Designing an antibody Fv against a helical face of ZapA

A tyrosine projects from a helix of ZapA, a cell division protein from Tannerella, and side chains from both halves of an antibody Fv gather around it. Every structure here is predicted, and every judgment of binding is inferred from those structures, with nothing measured.

The target sequence: MKGDEFIIHLEIAGKQYPVKIRRGDERTEQRAREAAKRVQQMYLQRKAYFSKSLDDKDLLAMVAVQLAMDMIPLEEKNDTQPFVEKIQQWTERLEHYLKER

The starting Fv: VH: EVQLQESGPSLVKPSQTLSLTCSVTGDSSSNLVQSWIRKFPGNKLEYMGYIVLSGETDYHPSLKSRISITRDTSKNQYYLQLNSVTTEDTATYYCASGFPDVWGAGTTVTVSS VL: DIVLTQSPATLSVTPGDSVSLSCRASQSVDHVLHWYQQKSHESPRLLIKYASILASGIPSRFSGSGSGTDFTLSINSVETEDFGMYFCQQPLEFPLTFGGGTKLEIK

In silico complex, binder last:
Amino acid sequence: MKGDEFIIHLEIAGKQYPVKIRRGDERTEQRAREAAKRVQQMYLQRKAYFSKSLDDKDLLAMVAVQLAMDMIPLEEKNDTQPFVEKIQQWTERLEHYLKER
Amino acid sequence: EVQLQESGPSLVKPSQTLSLTCSVTGDSSSNLVQSWIRKFPGNKLEYMGYIVLSGETDYHPSLKSRISITRDTSKNQYYLQLNSVTTEDTATYYCASGFPDVWGAGTTVTVSS
Amino acid sequence: DIVLTQSPATLSVTPGDSVSLSCRASQSVDHVLHWYQQKSHESPRLLIKYASILASGIPSRFSGSGSGTDFTLSINSVETEDFGMYFCQQPLEFPLTFGGGTKLEIK
């Protein structure tokens, strides 16, 4: 390992993911922990409504789409229209899937 | 932005069926889950149940034998039916969208003879 | 069922005071706890999601903290518009449940 690196473990949907953090890089560590916590919270909330028909992969896909939708307005300050159209297509597919289920 | 409005009778007699309508207007990006929630006199809130985009529902166990939540997606309307009401069902009824993120204005229903 | 117990039931304060409201869960809800405000003659408004994240349009004088079973809503320097009811809610496990509420009133 280079310098003073250490491993933290991020928990998402009951699984642990190791991430290497450079010792003293508190900003990167804090961001990684906050990101995992945000994903976990969104996953748990959706699990309360959809776990009868959706598995963890589906629930995490819903979370990923929502996070991407939240990100698009921030990126629109830098012109991300082609990406916006692709995300809208994915959102519509998911809503259609949920209706047919 | 999503707006929700409840409508229906303000007075229902005991043993009758309470029927309420939730009309949803505006951008519906949060319409994955539609819920009914009621507030009793004394400010106690009860989550009654929900309907998701697939049409799947779940209800509070204490209401399961007499509640029905349905929808008409072409009208963007959601419905609550509560059978065999008693005075204990007197409450302000809200529809809500999301988890919930947005609440309707609420409608007060009194169950009295 | 997950029971949420809010305390105090009523909190009387003067505008400008800072306050903390408690919500305790009968079992862990991780960080999946929301806070709602309801003023007189209004519908509930989402204040805090996931214990600590301000909802869109909510003033920074509101903050939330806690995880597991013990949660706090804090208001730094209460304004006159802040008086009303405050509810915690767990959207983690069905049946979804609310706390009994805390009434914030003018002293």
């Amino acid at each position: 390992m280079k310098g003073d690196e250490f491993i933290i473990h991020l928990e998402i949907a009951g699984k642990q993911y190791p991430v290497k953090i450079r010792r003293g890089d508190e900003r990167t560590e804090q961001r990684a922990r906050e990101a995992a916590k945000r994903v976990q919270q969104m996953y748990l909330q959706r699990k309360a409504y959809f776990s009868k028909s959706l598995d963890d992969k589906d629930l995490l896909a819903m979370v990923a789409v929502q996070l991407a939708m939240d990100m698009i307005p921030l990126e629109e300050k830098n012109d991300t229209q082609p990406f916006v159209e692709k995300i809208q297509q994915w959102t519509e597919r998911l809503e259609h899937y949920l209706k047919e289920r | 932005e999503v707006q929700l409005q409840e409508s229906g009778p303000s007075l229902v007699k005991p043993s009758q069926t309470l029927s309420l309508t939730c009309s949803v207007t505006g951008d519906s990006s949060s319409n994955l889950v539609q819920s009914w929630i009621r507030k009793f006199p004394g400010n106690k809130l009860e989550y009654m149940g929900y309907i998701v985009l697939s049409g799947e529902t779940d209800y509070h166990p204490s209401l399961k034998s007499r509640i029905s939540i349905t929808r008409d997606t072409s009208k963007n309307q959601y419905y609550l039916q509560l059978n065999s009401v008693t005075t204990e069902d007197t409450a302000t009824y809200y529809c809500a969208s999301g988890f919930p993120d947005v609440w309707g204005a609420g409608t007060t229903v009194t169950v009295s003879s | 069922d997950i029971v949420l117990t809010q305390s105090p039931a009523t909190l009387s304060v003067t505008p400008g005071d800072s306050v903390s409201l408690s919500c305790r869960a009968s079992q862990s809800v991780d960080h999946v706890l929301h806070w709602y405000q309801q003023k007189s003659h209004e519908s509930p408004r989402l204040l805090i999601k996931y214990a600590s994240i301000l909802a869109s349009g909510i003033p920074s004088r509101f903050s939330g903290s806690g995880s597991g079973t013990d949660f706090t809503l804090s208001i730094n320097s209460v304004e006159t518009e802040d008086f009303g009811m405050y509810f915690c809610q767990q959207p983690l496990e069905f049946p979804l449940t609310f706390g009994g509420g805390t009434k914030l009133e003018i002293k």

Numbering runs sequentially along each chain, with no antibody scheme. Binder residues carry VH or VL, and all others belong to ZapA. Each variant is made from, and compared with, the best design so far, called the incumbent.

At the start, VH Val33, VH Tyr50, VH Phe99 and VL Leu96 surround that tyrosine, Tyr49. One helical turn away, Gln45 hydrogen bonds with VL His34 and VL Tyr50, while CDR-L1 lies along Lys37, Gln41 and Leu44.

What does VL I53D do in CDR-L2? Predicted affinity stays about the same, and the starting design remains the incumbent. The isoleucine rests against Arg38, whereas the aspartate finds no lasting contact. Placing an acid near an arginine does not guarantee a salt bridge.

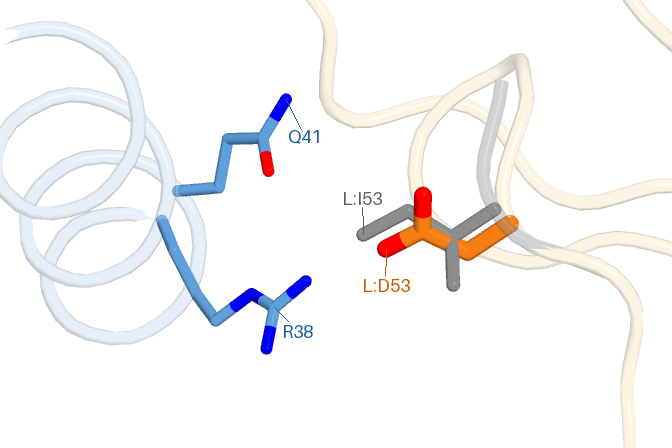
VL I53D near ZapA Arg38 and Gln41, with the old side chain gray, the new one orange and target residues blue. Only one of the repeated predictions is pictured each time, with dashes for its possible hydrogen bonds; the text goes by what most predictions agree on, which may be fewer bonds.

How does VH Y50E + VL H31S + VL I53M fare? It scores far below the incumbent. VH Tyr50 had leaned on Tyr49 and hydrogen bonded to its backbone, VL His31 had touched Lys37 and Gln41, and VL Ile53 had met Arg38. The model cannot place this variant reliably, so its contacts are unknown. Losing two rings may leave the helix poorly covered.

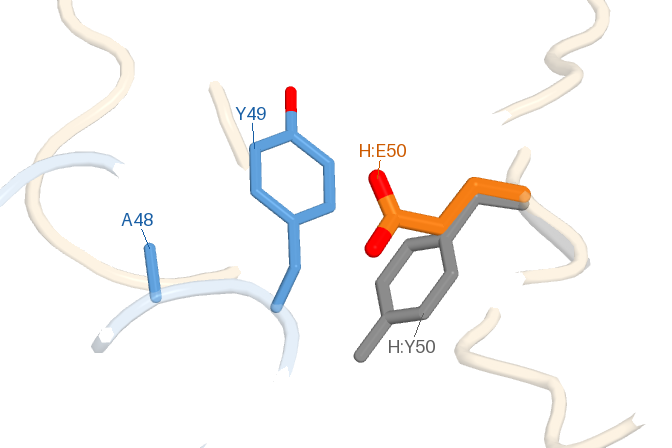
VH Y50E beside ZapA Ala48 and Tyr49, overlaid on the earlier pose.

What about VL D30N + VL I53Q + VL P91G? The calculation favors it, and all three changes carry forward. VL Asn30 touches Leu44 as the aspartate did, now without a charge beside that nonpolar side chain. VL Gln53 only grazes Arg38 and Gln41. In CDR-L3, the proline's packing against Gln45 gives way to a backbone hydrogen bond from VL Gly91, plausibly because glycine frees both space and backbone geometry. Elsewhere, VH Tyr47 gains a hydrogen bond to Tyr49 and VL Tyr50 loses its bond to Gln45. The gain belongs to the three changes as a set.

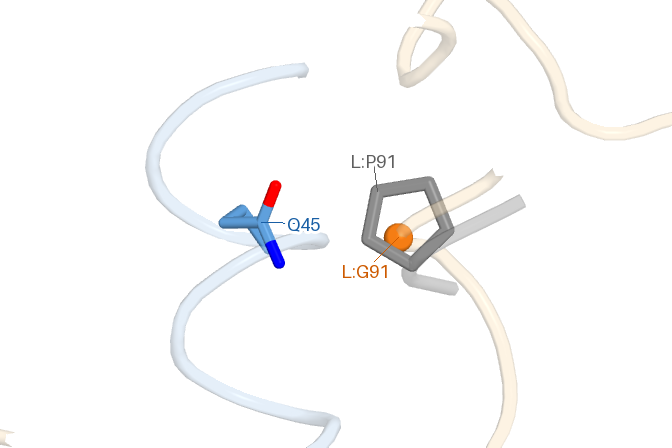
VL P91G next to ZapA Gln45.

Where does VH Y50R + VH F99Y + VL Y50N land? Predicted affinity decreases sharply, and no dependable complex emerges. These changes disturb VH Tyr50 on Tyr49, VH Phe99 across Gln45, Arg46 and Tyr49, and VL Tyr50 across Gln41, Met42 and Gln45. Making three central aromatic positions more polar together may spoil their packing.

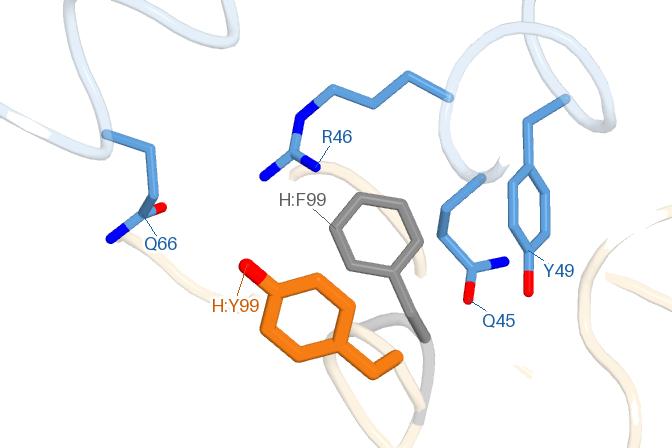
VH F99Y among ZapA Gln45, Arg46, Tyr49 and Gln66, overlaid on the earlier pose.

What happens with VL G91S alone? By the model, the Fv becomes far less likely to bind. The glycine had offered its backbone to Gln45, and with serine no convincing bound arrangement is found. Because the change is isolated, this position is responsible. Perhaps even a small side chain crowds Gln45, or the loop needs a conformation that glycine adopts most easily.

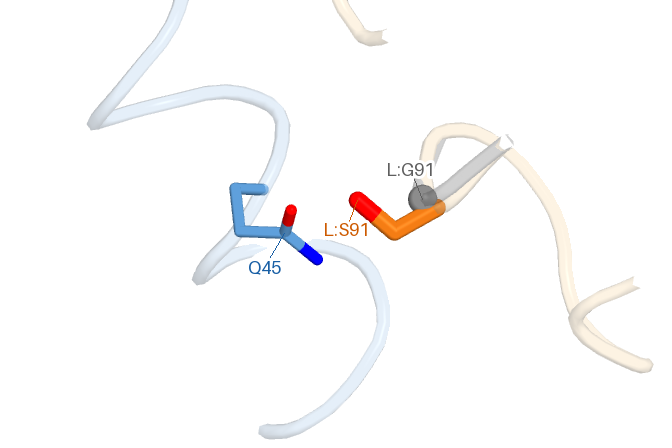
VL G91S beside ZapA Gln45, overlaid on the earlier pose.

How does the calculation treat VH L32T + VH V33A + VH Y50N? It strongly disfavors the variant, whose placement becomes uncertain. In the incumbent, VH Leu32 touches Met62, VH Val33 sits against Tyr49 and Phe50, and VH Tyr50 holds Tyr49. Smaller or more polar replacements would be expected to cover these hydrophobic surfaces less well, though their separate costs are unknown.

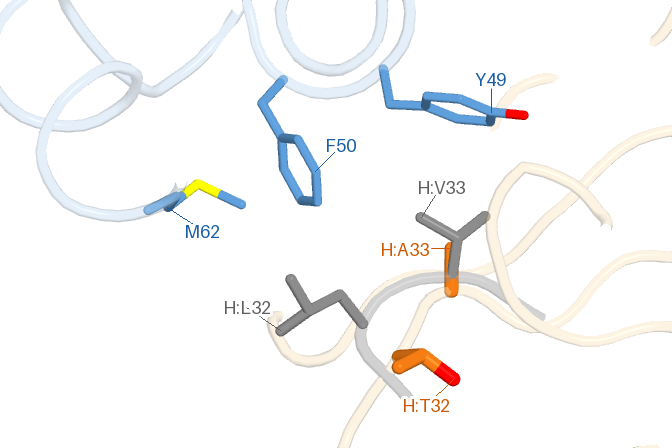
VH L32T + VH V33A with ZapA Tyr49, Phe50 and Met62, overlaid on the earlier pose.

What follows from VH V33F + VH E56T + VL G91K? The result is a large decrease in predicted affinity, without a trustworthy structure. Phenylalanine adds bulk where valine meets Tyr49 and Phe50, threonine replaces a glutamate that hydrogen bonds to Ser53, and lysine puts a long charged chain where the glycine backbone meets Gln45. The serine variant makes the lost glycine a likely contributor.

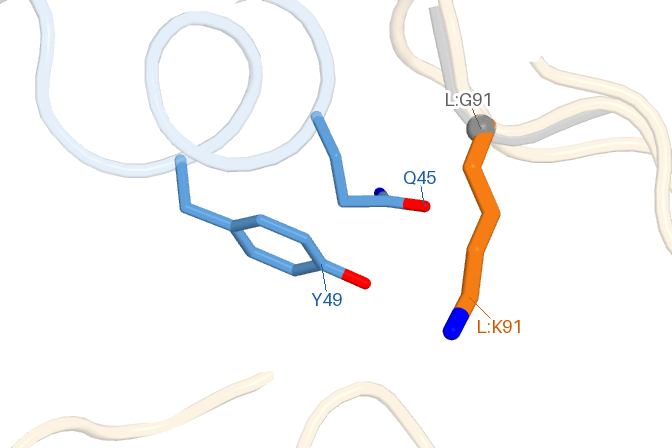
VL G91K near ZapA Gln45 and Tyr49, overlaid on the earlier pose.

Does VH S29R in CDR-H1 make a difference? It scores about level with the incumbent and is not kept. The serine only brushes Met69, and the arginine settles on no target residue, so its extra reach and charge apparently go unused.

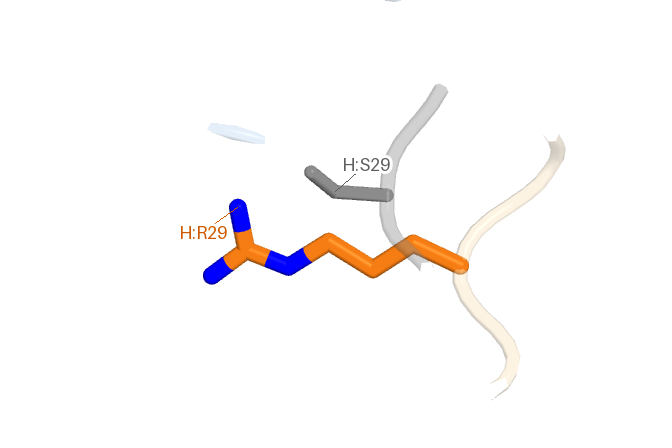
VH S29R with the old binder overlaid on the new pose and no ZapA residue close enough to draw.

And VL Q53D? The calculation has no clear preference, so glutamine stays. Its faint contacts with Arg38 and Gln41 become a faint contact with Gln41 alone. Aspartate has now matched both isoleucine and glutamine here, suggesting that this edge position contributes little.

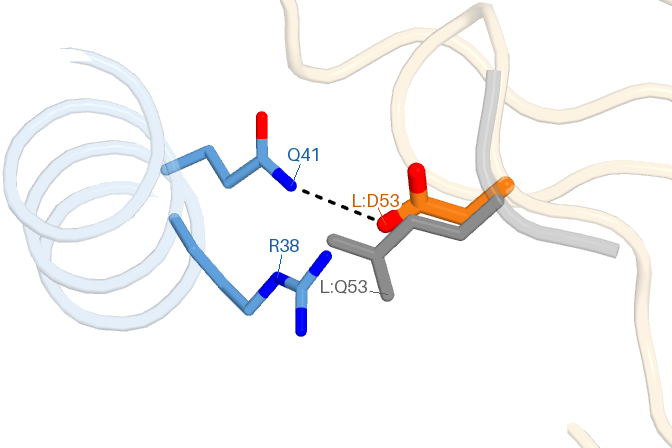
VL Q53D near ZapA Arg38 and Gln41.

How does VH V33F + VL N30Y + VL Q53E compare? It falls far below the incumbent, and the model settles on no reliable binding mode. Large rings replace the valine against Tyr49 and Phe50 and the asparagine against Leu44. Since an acid is tolerated at VL position 53, crowding by one or both rings seems the likelier cause.

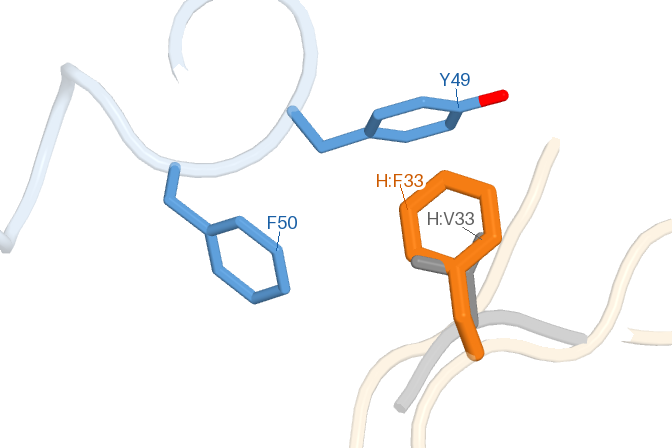
VH V33F against ZapA Tyr49 and Phe50, overlaid on the earlier pose.

What comes of VH S29D + VH L32V + VL H34Y? The model finds binding much less likely and leaves the new contacts unresolved. The original side chains respectively brush Met69, lean on Met62 and hydrogen bond to Gln45. Tyrosine is longer than histidine and may be unable to reproduce that last bond, but the two VH changes could also contribute.

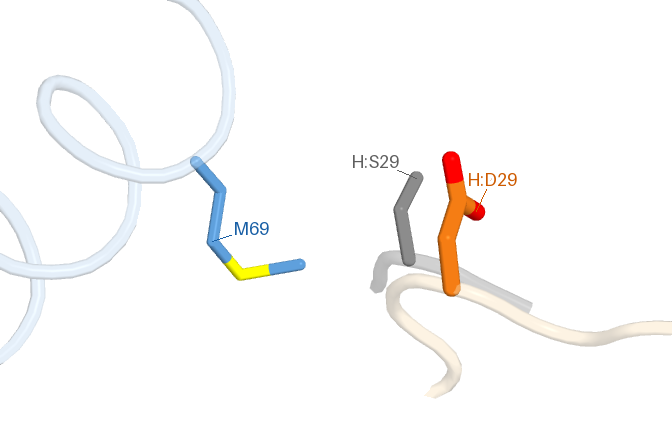
VH S29D near ZapA Met69, overlaid on the earlier pose.

What does VH Y50L do by itself? Predicted affinity decreases, and the incumbent stands. Leucine still touches Tyr49 but has no hydroxyl to bond with its backbone. The hydrogen bonds from VH Tyr47 to Tyr49 and from VL Gly91 to Gln45 also disappear. New packing, of VH Phe99 on Phe50 and VL His34 on Gln45, seems too little to repay those losses in this background.

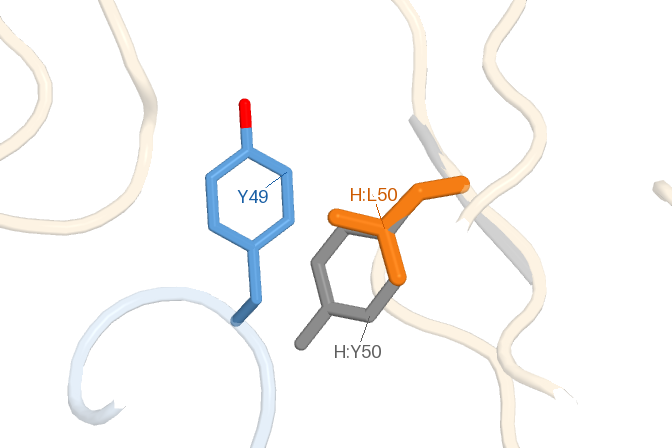
VH Y50L beside ZapA Tyr49, with the old binder overlaid on the new pose.

How about VL F94Q in CDR-L3? This variant scores above the incumbent and takes its place. The phenylalanine hardly reaches Ala48, whereas glutamine hydrogen bonds to its backbone, and VH Tyr47 gains packing against Tyr49. A flexible amide probably suits this accessible stretch of backbone better than a ring with little to cover.

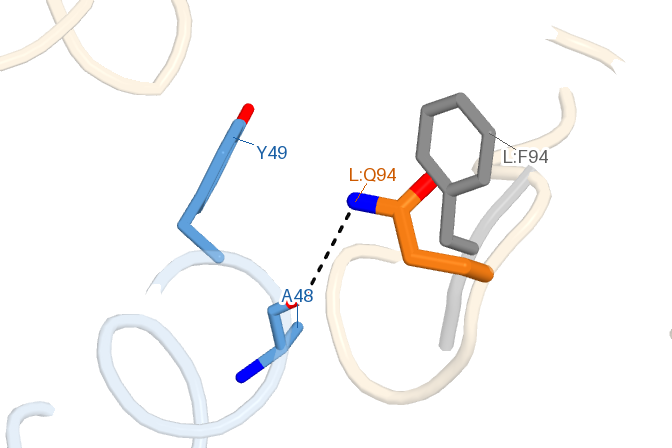
VL F94Q beside ZapA Ala48 and Tyr49.

What is the effect of VH Y50D + VH L53F + VH P100L? Predicted affinity increases, making this the new incumbent. VH Leu53 had no consistent partner in the previous one, but VH Phe53 lies against Phe50 and Leu54, a hydrophobic pair well suited to a ring. VH Asp50 still touches Tyr49 without the backbone hydrogen bond, and VH Leu100 skims Tyr49 as the proline did. VH Phe99 extends to Phe50, and VL Tyr50 regains its hydrogen bond to Gln45.

There are losses too: VH Tyr47 leaves Tyr49, and VL Gly91 no longer bonds to Gln45. The same hydrogen bonds vanished with VH Y50L, so the added contacts may be compensating here. Nothing shows that aspartate would help by itself.

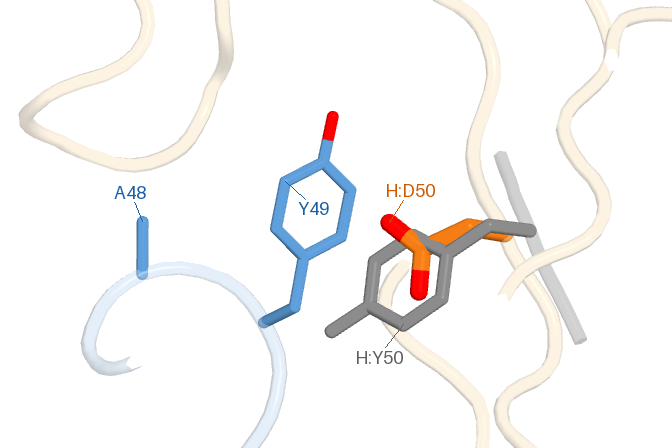
VH Y50D beside ZapA Ala48 and Tyr49.

Where does VL Y50W leave the design? It is disfavored by the calculation, and tyrosine stays. Tryptophan keeps the packing on Gln41 and Gln45 but loses both Met42 and the hydrogen bond to Gln45. In CDR-L1, VL Asn30 parts from Leu44, VL His31 from Lys37 and VL Val32 from Gln45. The larger ring may be holding that neighboring loop away from the helix.

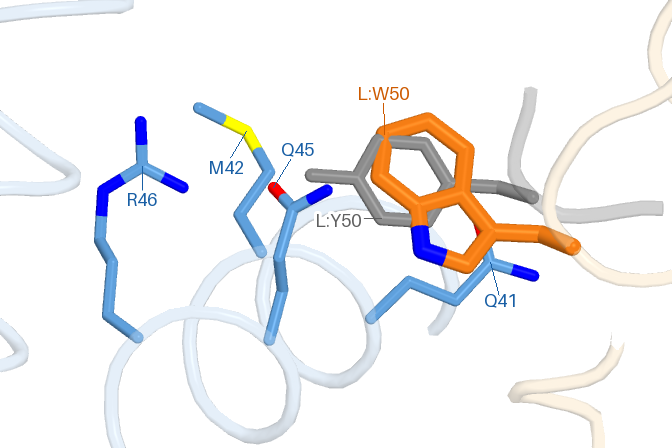
VL Y50W among ZapA Gln41, Met42, Gln45 and Arg46.

What does VH F99L do in CDR-H3? By the model, binding is about equally likely, so phenylalanine is retained. Leucine preserves the contacts with Gln45, Arg46 and Tyr49 and gives up Phe50, while VL Tyr50 gains a hydrogen bond to Arg46. Hydrophobic bulk appears to serve here without aromaticity.

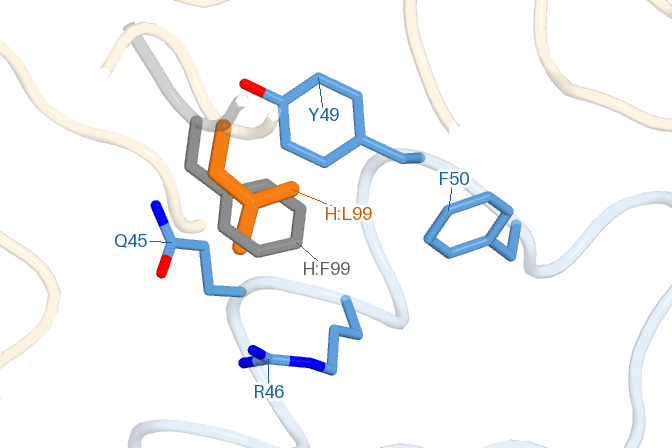
VH F99L among ZapA Gln45, Arg46, Tyr49 and Phe50.

How does VH F53R + VH F99G + VL Y50V score? It comes out far below the incumbent, with no credible placement on ZapA. Arginine brings charge to the Phe50 and Leu54 patch, glycine removes the side chain spanning Gln45, Arg46, Tyr49 and Phe50, and valine lacks the tyrosine's reach and its hydroxyl for Gln45. Any of these could be costly.

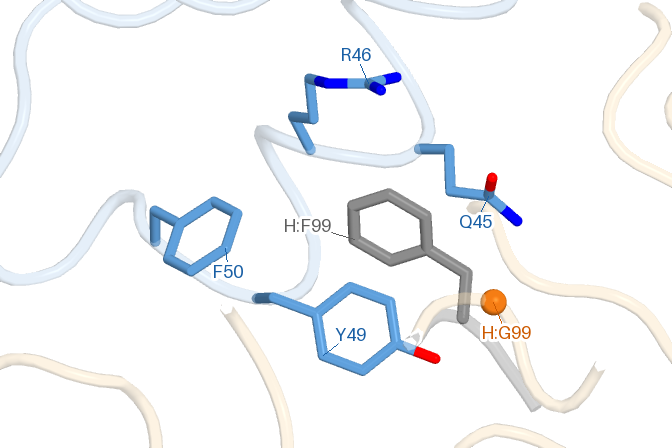
VH F99G with ZapA Gln45, Arg46, Tyr49 and Phe50, overlaid on the earlier pose.

The best design overall is VH Y50D + VH L53F + VH P100L + VL D30N + VL I53Q + VL P91G + VL F94Q. Its predicted affinity is far above that of the start, and its interface is modelled with confidence.

Its sequence: VH: EVQLQESGPSLVKPSQTLSLTCSVTGDSSSNLVQSWIRKFPGNKLEYMGDIVFSGETDYHPSLKSRISITRDTSKNQYYLQLNSVTTEDTATYYCASGFLDVWGAGTTVTVSS VL: DIVLTQSPATLSVTPGDSVSLSCRASQSVNHVLHWYQQKSHESPRLLIKYASQLASGIPSRFSGSGSGTDFTLSINSVETEDFGMYFCQQGLEQPLTFGGGTKLEIK

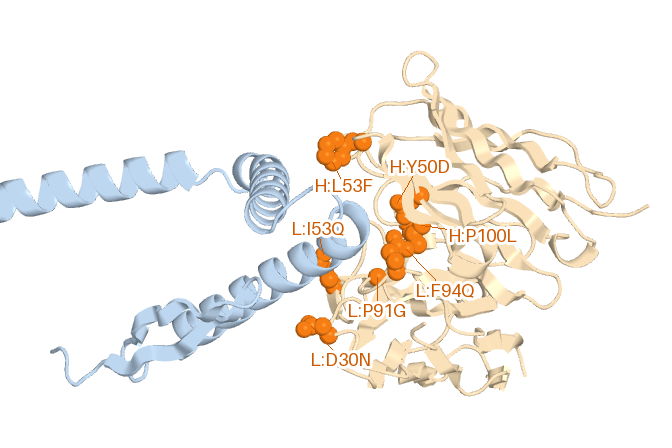
The whole final complex, with ZapA pale blue, the Fv pale orange and side chains that differ from the start as orange spheres.

The predictions favor a binder that gives Tyr49, Phe50 and Leu54 a fitted hydrophobic cover: compact VH Val33 and VH Val52, VL Leu96, phenylalanine or leucine at VH position 99, and a ring at VH position 53, though that ring is supported only as part of a combination. Against Tyr49, VH position 50 does better with tyrosine than leucine and accepts aspartate in that same combination. Polar groups are best met by hydrogen bonding partners, with VL His34 and VL Tyr50 for Gln45 and VL Gln94 for the Ala48 backbone, while VL Asn30, VL Val32 and VL Leu92 cover Leu44.

The calculation argues against replacing VL Gly91, even with serine, and against enlarging VL Tyr50 to tryptophan. Less directly, it disfavors a bulky ring at VH position 33 and the removal of several central packing side chains at once. Charges added at the rim, at VH position 29 or VL position 53, bring no predicted gain.